Side-chain requirements of a minibinder against YsiG

A site that mixes exposed hydrocarbon, charged side chains and free backbone groups poses a chemical problem: a binder must cover the nonpolar surface without stranding polar atoms away from water. The UPF0213 protein YsiG of Lactococcus lactis subsp. lactis presents such a site, here to a helical minibinder of 90 residues. All structures and effects on binding described below are computed rather than measured.

Target sequence: MNQYFTYILQCSDKTLYCGYTTDLEKRLATHNSGKGAKYTKTRLPVKLLASVDFDNKNDAMSCEWWFKHKLVRKQKLSLIKNDLIKEKFIEYLELKQKKNIHLK

Starting binder sequence: QEEPPSPAGEAELEEIKRLFGGNPLAVFMIYVQRQIRALRKNPANAGKVRAVERLYEEFRRFARRHPGDDRVTFRAVRRYIARIFAVLQQ

In the starting model, the binder's F20 pairs its backbone with target strand residue L48. Its second helix lies across target M1, F5, E25, L48 and S51, and its third offers arginines to target D83 and E87. Each design is compared with the parent sequence, the best so far. Residues belong to the binder unless assigned to the target.

The first design combines R to G at position 34, Y to W at 56 and R to K at 64, and predicted affinity falls sharply. W56 still lies against target M1, and K64 keeps the salt bridges to target D83 and E87. Glycine, however, gives up the packing and salt bridge with target E25 and may weaken the second helix, making it the likeliest cause.

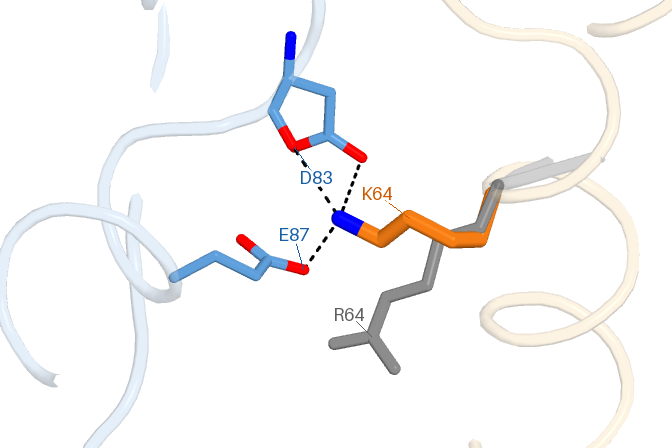
R to K at position 64 beside target D83 and E87, with the old binder overlaid on the new pose, the old side chain gray, the new orange and target residues blue. Here and below, any dashes link polar atoms that lie close in one sampled model; some don't hold up in repeat predictions, and the text doesn't count them.

Changing F to V at position 20, L to R at 25 and M to Q at 29 is expected to enhance affinity. V20 keeps the backbone pairing and rests on target L48. R25 adds a salt bridge to target D83 and a hydrogen bond to the backbone of target I80. Q29 hydrogen-bonds to the side chain and backbone of target S51, where methionine only packed. Any of these may contribute, and all three mutations are carried forward.

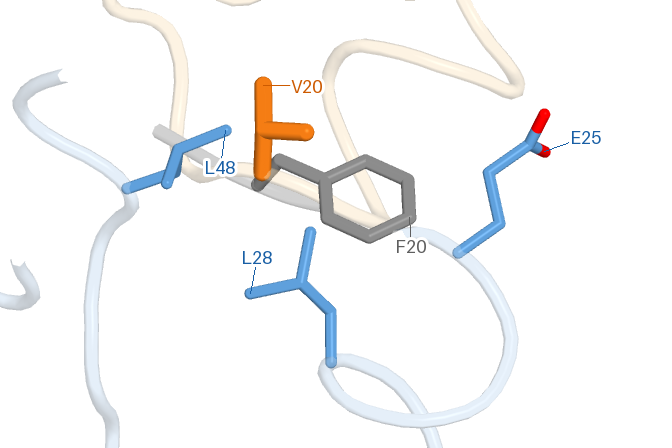
F to V at position 20, with target E25, L28 and L48.

With R to M at position 25, T to Q at 73 and V to L at 87, predicted affinity is essentially unchanged. M25 touches target D83 without arginine's polar bonds, while R64 regains a salt bridge there, perhaps compensating. The two fourth-helix positions make no lasting target contact. The parent sequence is retained.

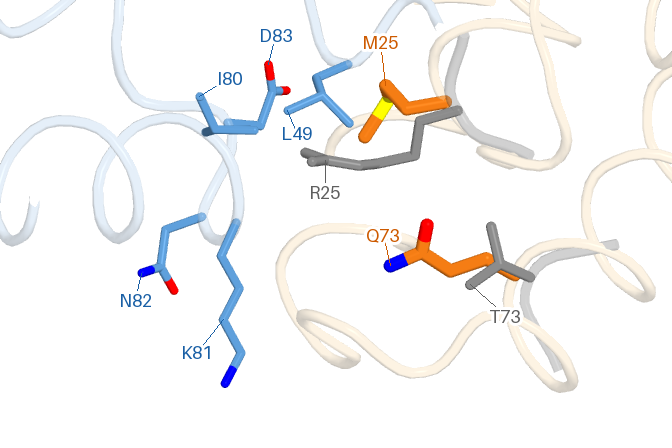
R to M at position 25 and T to Q at 73, with target I80 through D83.

Mutating L to M at position 19, Q to S at 29 and P to E at 67 is expected to reduce affinity. M19 keeps target E25 but loses target L28 and A29, and serine seems too short to reproduce glutamine's bonds to target S51. E67 still meets target K81, while the backbone pairing of V20 disappears.

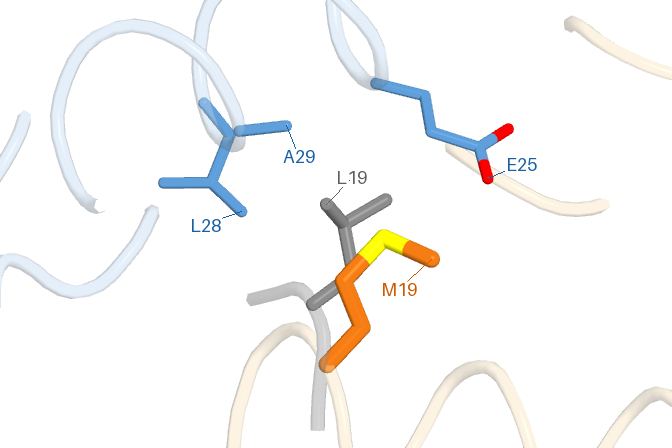
L to M at position 19, with target E25, L28 and A29.

For L to Y at position 19 with R to L at 25, predicted affinity falls. Tyrosine hydrogen-bonds to target E25 but leaves target A29, and L25 lacks arginine's polar bonds. V20 again loses its backbone pairing, suggesting that the ring shifts the end of the first helix.

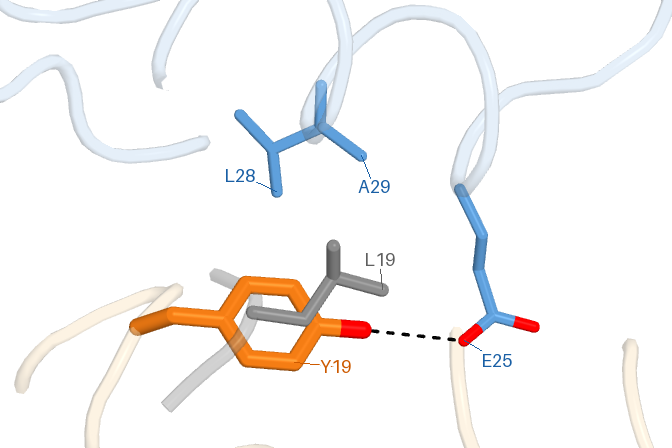
L to Y at position 19, with target E25, L28 and A29.

Q to L at position 33, together with R to K at 83, is expected to enhance affinity slightly. Leucine touches target M1 and F5 as glutamine did, but plausibly suits these nonpolar neighbors better. K83 has no persistent target contact. This design becomes the parent sequence.

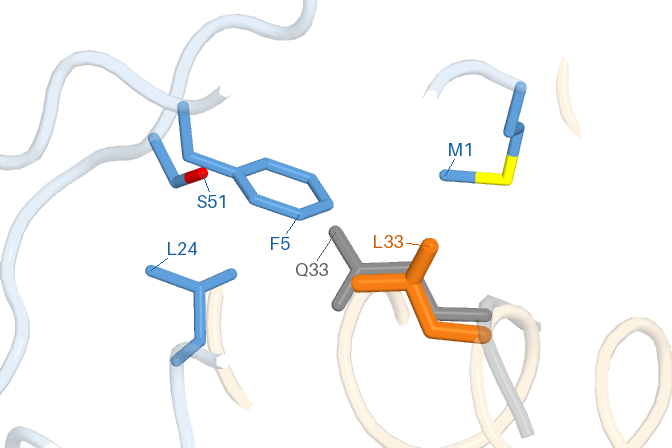
Q to L at position 33, with target M1, F5, L24 and S51.

The next design carries A to I at position 26 and I to Y at 30, and predicted affinity falls steeply. I26 extends from target L48 onto L49 and A50, whereas Y30 leaves target L48 and hydrogen-bonds to target E25. V20 loses its backbone pairing, and V32 and L33 leave target M1, as though the added bulk displaces the second helix.

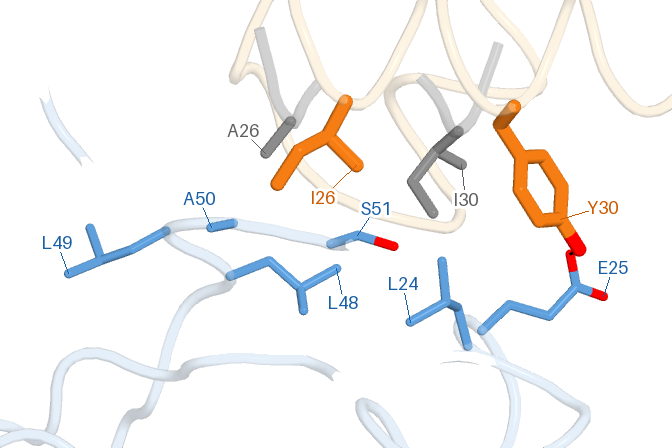
A to I at position 26 and I to Y at 30, with target L24, E25 and L48 through S51.

Restoring three starting residues, through V to F at position 20, Q to M at 29 and L to Q at 33, is expected to reduce affinity. M29 cannot hydrogen-bond to the backbone of target S51 as glutamine did, and Q33 returns an amide to nonpolar surroundings. F20 reaches target E25 while L19 and I30 lose it, possibly through crowding.

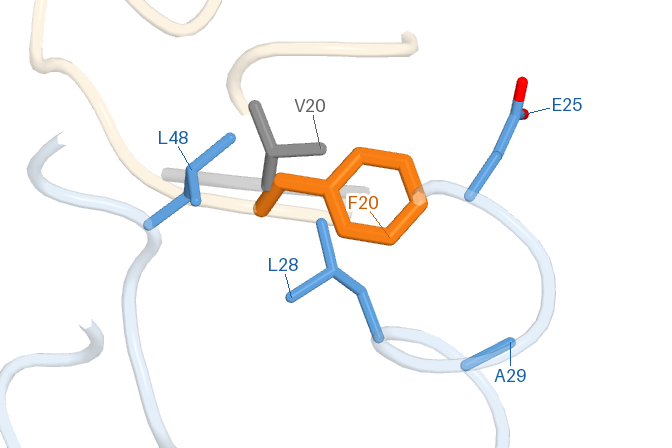
V to F at position 20, with target E25, L28, A29 and L48.

When L to K at position 19, I to H at 30 and Y to I at 56 are combined, predicted affinity falls greatly. The original side chains together covered target M1, L24, E25 and L48. The mutant cannot be placed reliably on the target, so no new contacts are available to explain the result.

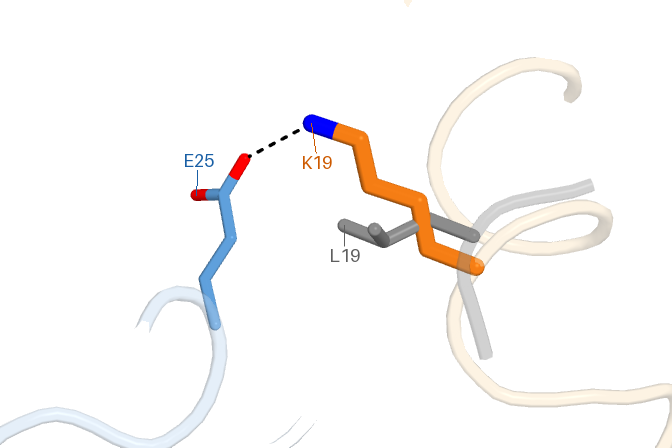
L to K at position 19, with target E25.

L to T at position 19, V to L at 20 and R to I at 34 are together expected to reduce affinity substantially. L20 preserves valine's contacts, but T19 leaves target E25, and I34 touches that glutamate without balancing its charge. As with glycine at 34, the missing salt bridge is a plausible cause, though it is not isolated.

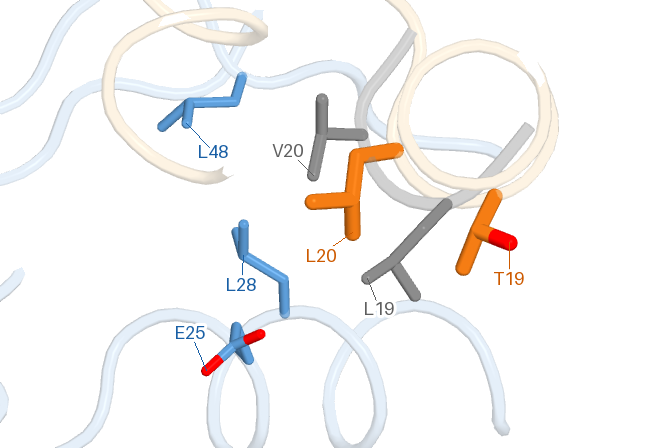
V to L at position 20 and L to T at 19, with target E25, L28 and L48.

Pairing A to I at position 26 with R to Y at 40 makes predicted affinity fall sharply. Y40 forfeits the hydrogen bond to the backbone of target M1. I26 again spreads along the strand while V20 and I30 lose their hold on target L48, which suggests that it acts as a wedge.

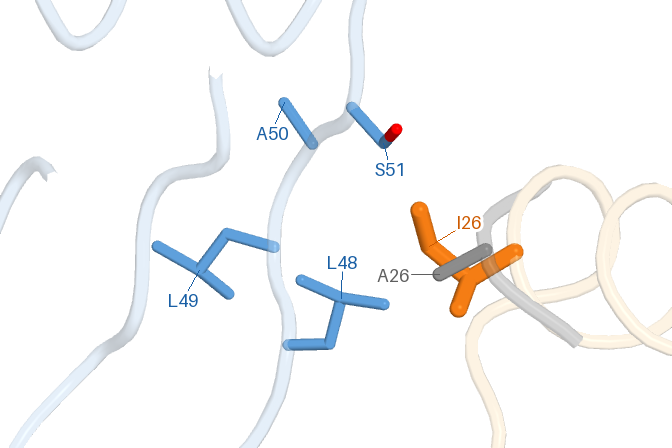
A to I at position 26, with target L48 through S51.

A design with L to R at position 19, V to Q at 20 and R to F at 25 is expected to reduce affinity greatly. The polar R19 and Q20 only graze the target, sacrificing the first helix's packing and backbone pairing. F25 rests on target D83 but cannot donate arginine's hydrogen bonds to the backbone of target I80 and K81.

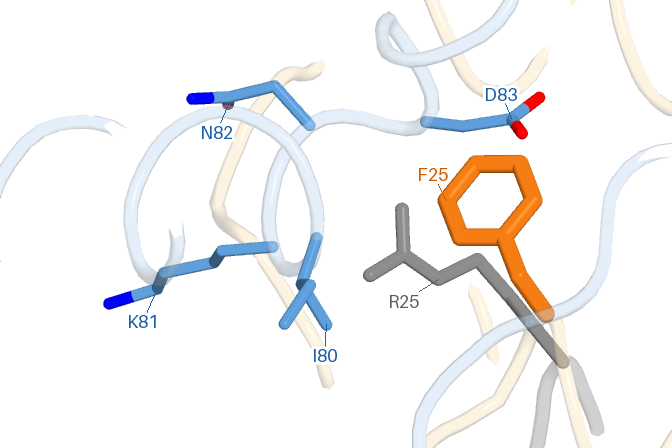
R to F at position 25, with target I80 through D83.

R to L at position 25 with L to R at 33 leaves predicted affinity about level. R33 keeps target F5 and adds a hydrogen bond to target S51 and a salt bridge to target D53. These gains may be offset as positions 32, 33 and 36 release target M1 and L25 scarcely reaches the surface. Neither mutation is kept.

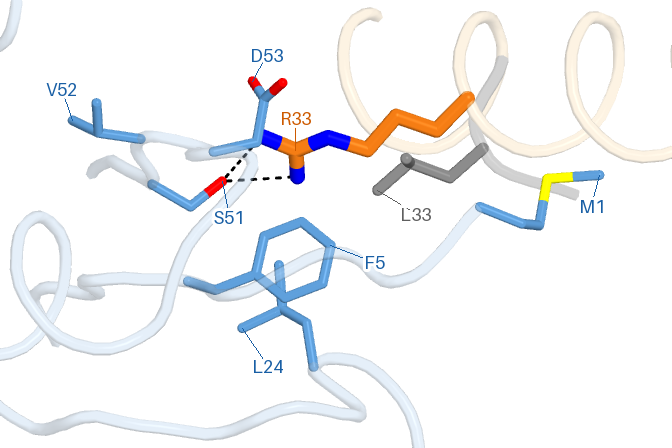
L to R at position 33, with target M1, F5, S51 and D53.

With R to M at position 25, A to L at 26 and T to Q at 73, predicted affinity falls steeply. M25 and Q73 appeared earlier in a neutral design, which points to L26. Like isoleucine, it reaches target L49 and A50 while V20 and I30 disengage from target L48. Extra contact here apparently costs the fit of neighboring residues.

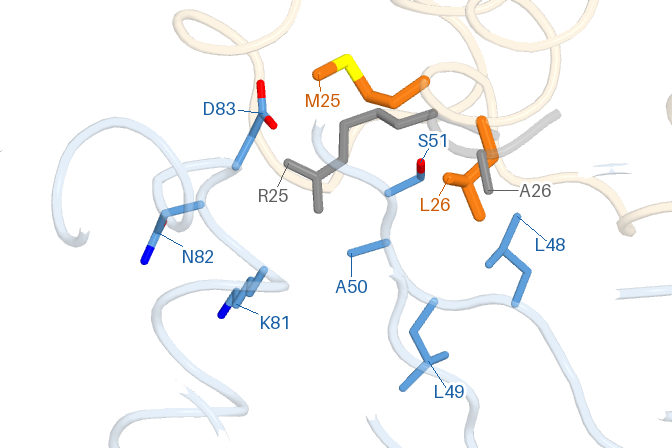
A to L at position 26 and R to M at 25, with target L48 through S51 and K81 through D83.

Combining P to E at position 4, V to Q at 20 and R to F at 25 is expected to reduce affinity severely. E4 makes no lasting target contact. Q20 touches target L28 but loses the backbone pairing, and F25 again lacks arginine's hydrogen bonds. Because Q20 and F25 occur together both times, their effects cannot be separated.

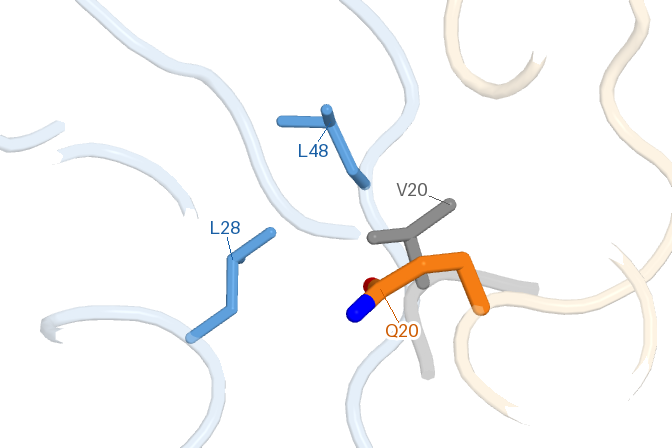
V to Q at position 20, with target L28 and L48.

With G to D at position 22, N to V at 23 and Q to A at 89, predicted affinity rises. The loop between the first two helices, previously in marginal contact, now engages the strand: D22 forms a salt bridge with target K47, and V23 lies against target K47 and L49. A89 has no steady partner on the target. This design becomes the parent sequence.

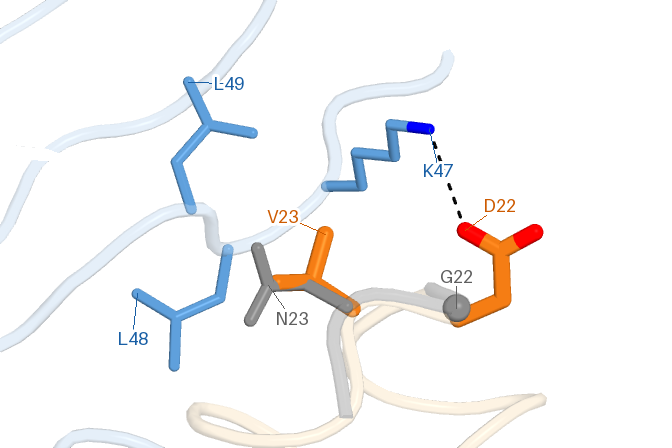
N to V at position 23 and G to D at 22, with target K47, L48 and L49.

D to G at position 22 with R to L at 25 produces little change in predicted affinity, and the parent sequence stands. Their salt bridges to target K47 and D83 both vanish, although L25 still touches the aspartate. Those charge pairs therefore seem dispensable, and packing by V23 becomes the likelier source of the preceding gain.

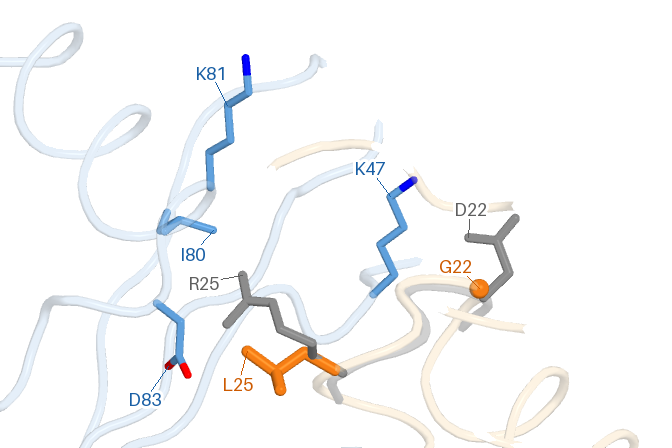
R to L at position 25 and D to G at 22, with target K47, I80, K81 and D83.

The best design overall differs from the start by V20, D22, V23, R25, Q29, L33, K83 and A89. Its interface is modelled with confidence, and its predicted affinity is far higher than that of the starting binder.

Final binder sequence: QEEPPSPAGEAELEEIKRLVGDVPRAVFQIYVLRQIRALRKNPANAGKVRAVERLYEEFRRFARRHPGDDRVTFRAVRRYIAKIFAVLAQ

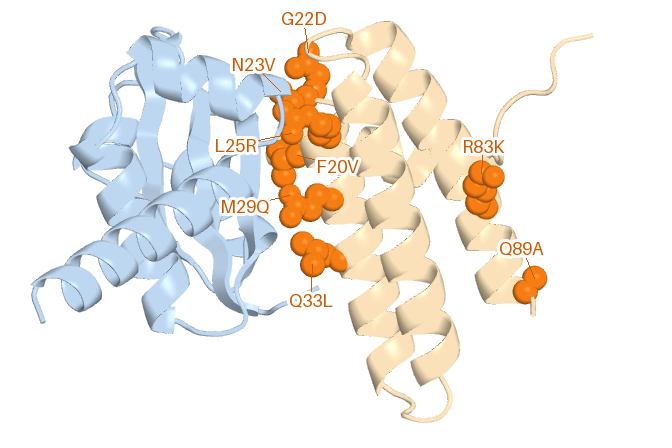
The final complex, with the target pale blue, the binder pale orange and side chains that differ from the start as orange spheres.

The predictions favor a binder that fits closely along the target strand from K47 to S51. This means valine at 20 with its backbone paired to target L48, a compact nonpolar residue at 23, alanine at 26, and glutamine at 29 to hydrogen-bond with target S51. Around this core, they favor aliphatic L19 and I30 against the helix bearing target E25, arginine at 34 to pair with that glutamate, and leucine at 33 over target M1 and F5, although arginine appears tolerated there. The best design also keeps R40 and Y56 at target M1, and R60 and R64 at target D83 and E87, while charge at 22 and 25 seems optional. Since the mutations come in groups, these assignments remain inferences. The changes to avoid are added bulk at 26, glutamine at 20, polar rings at 30, replacement of L19 and loss of the positive charge at 34.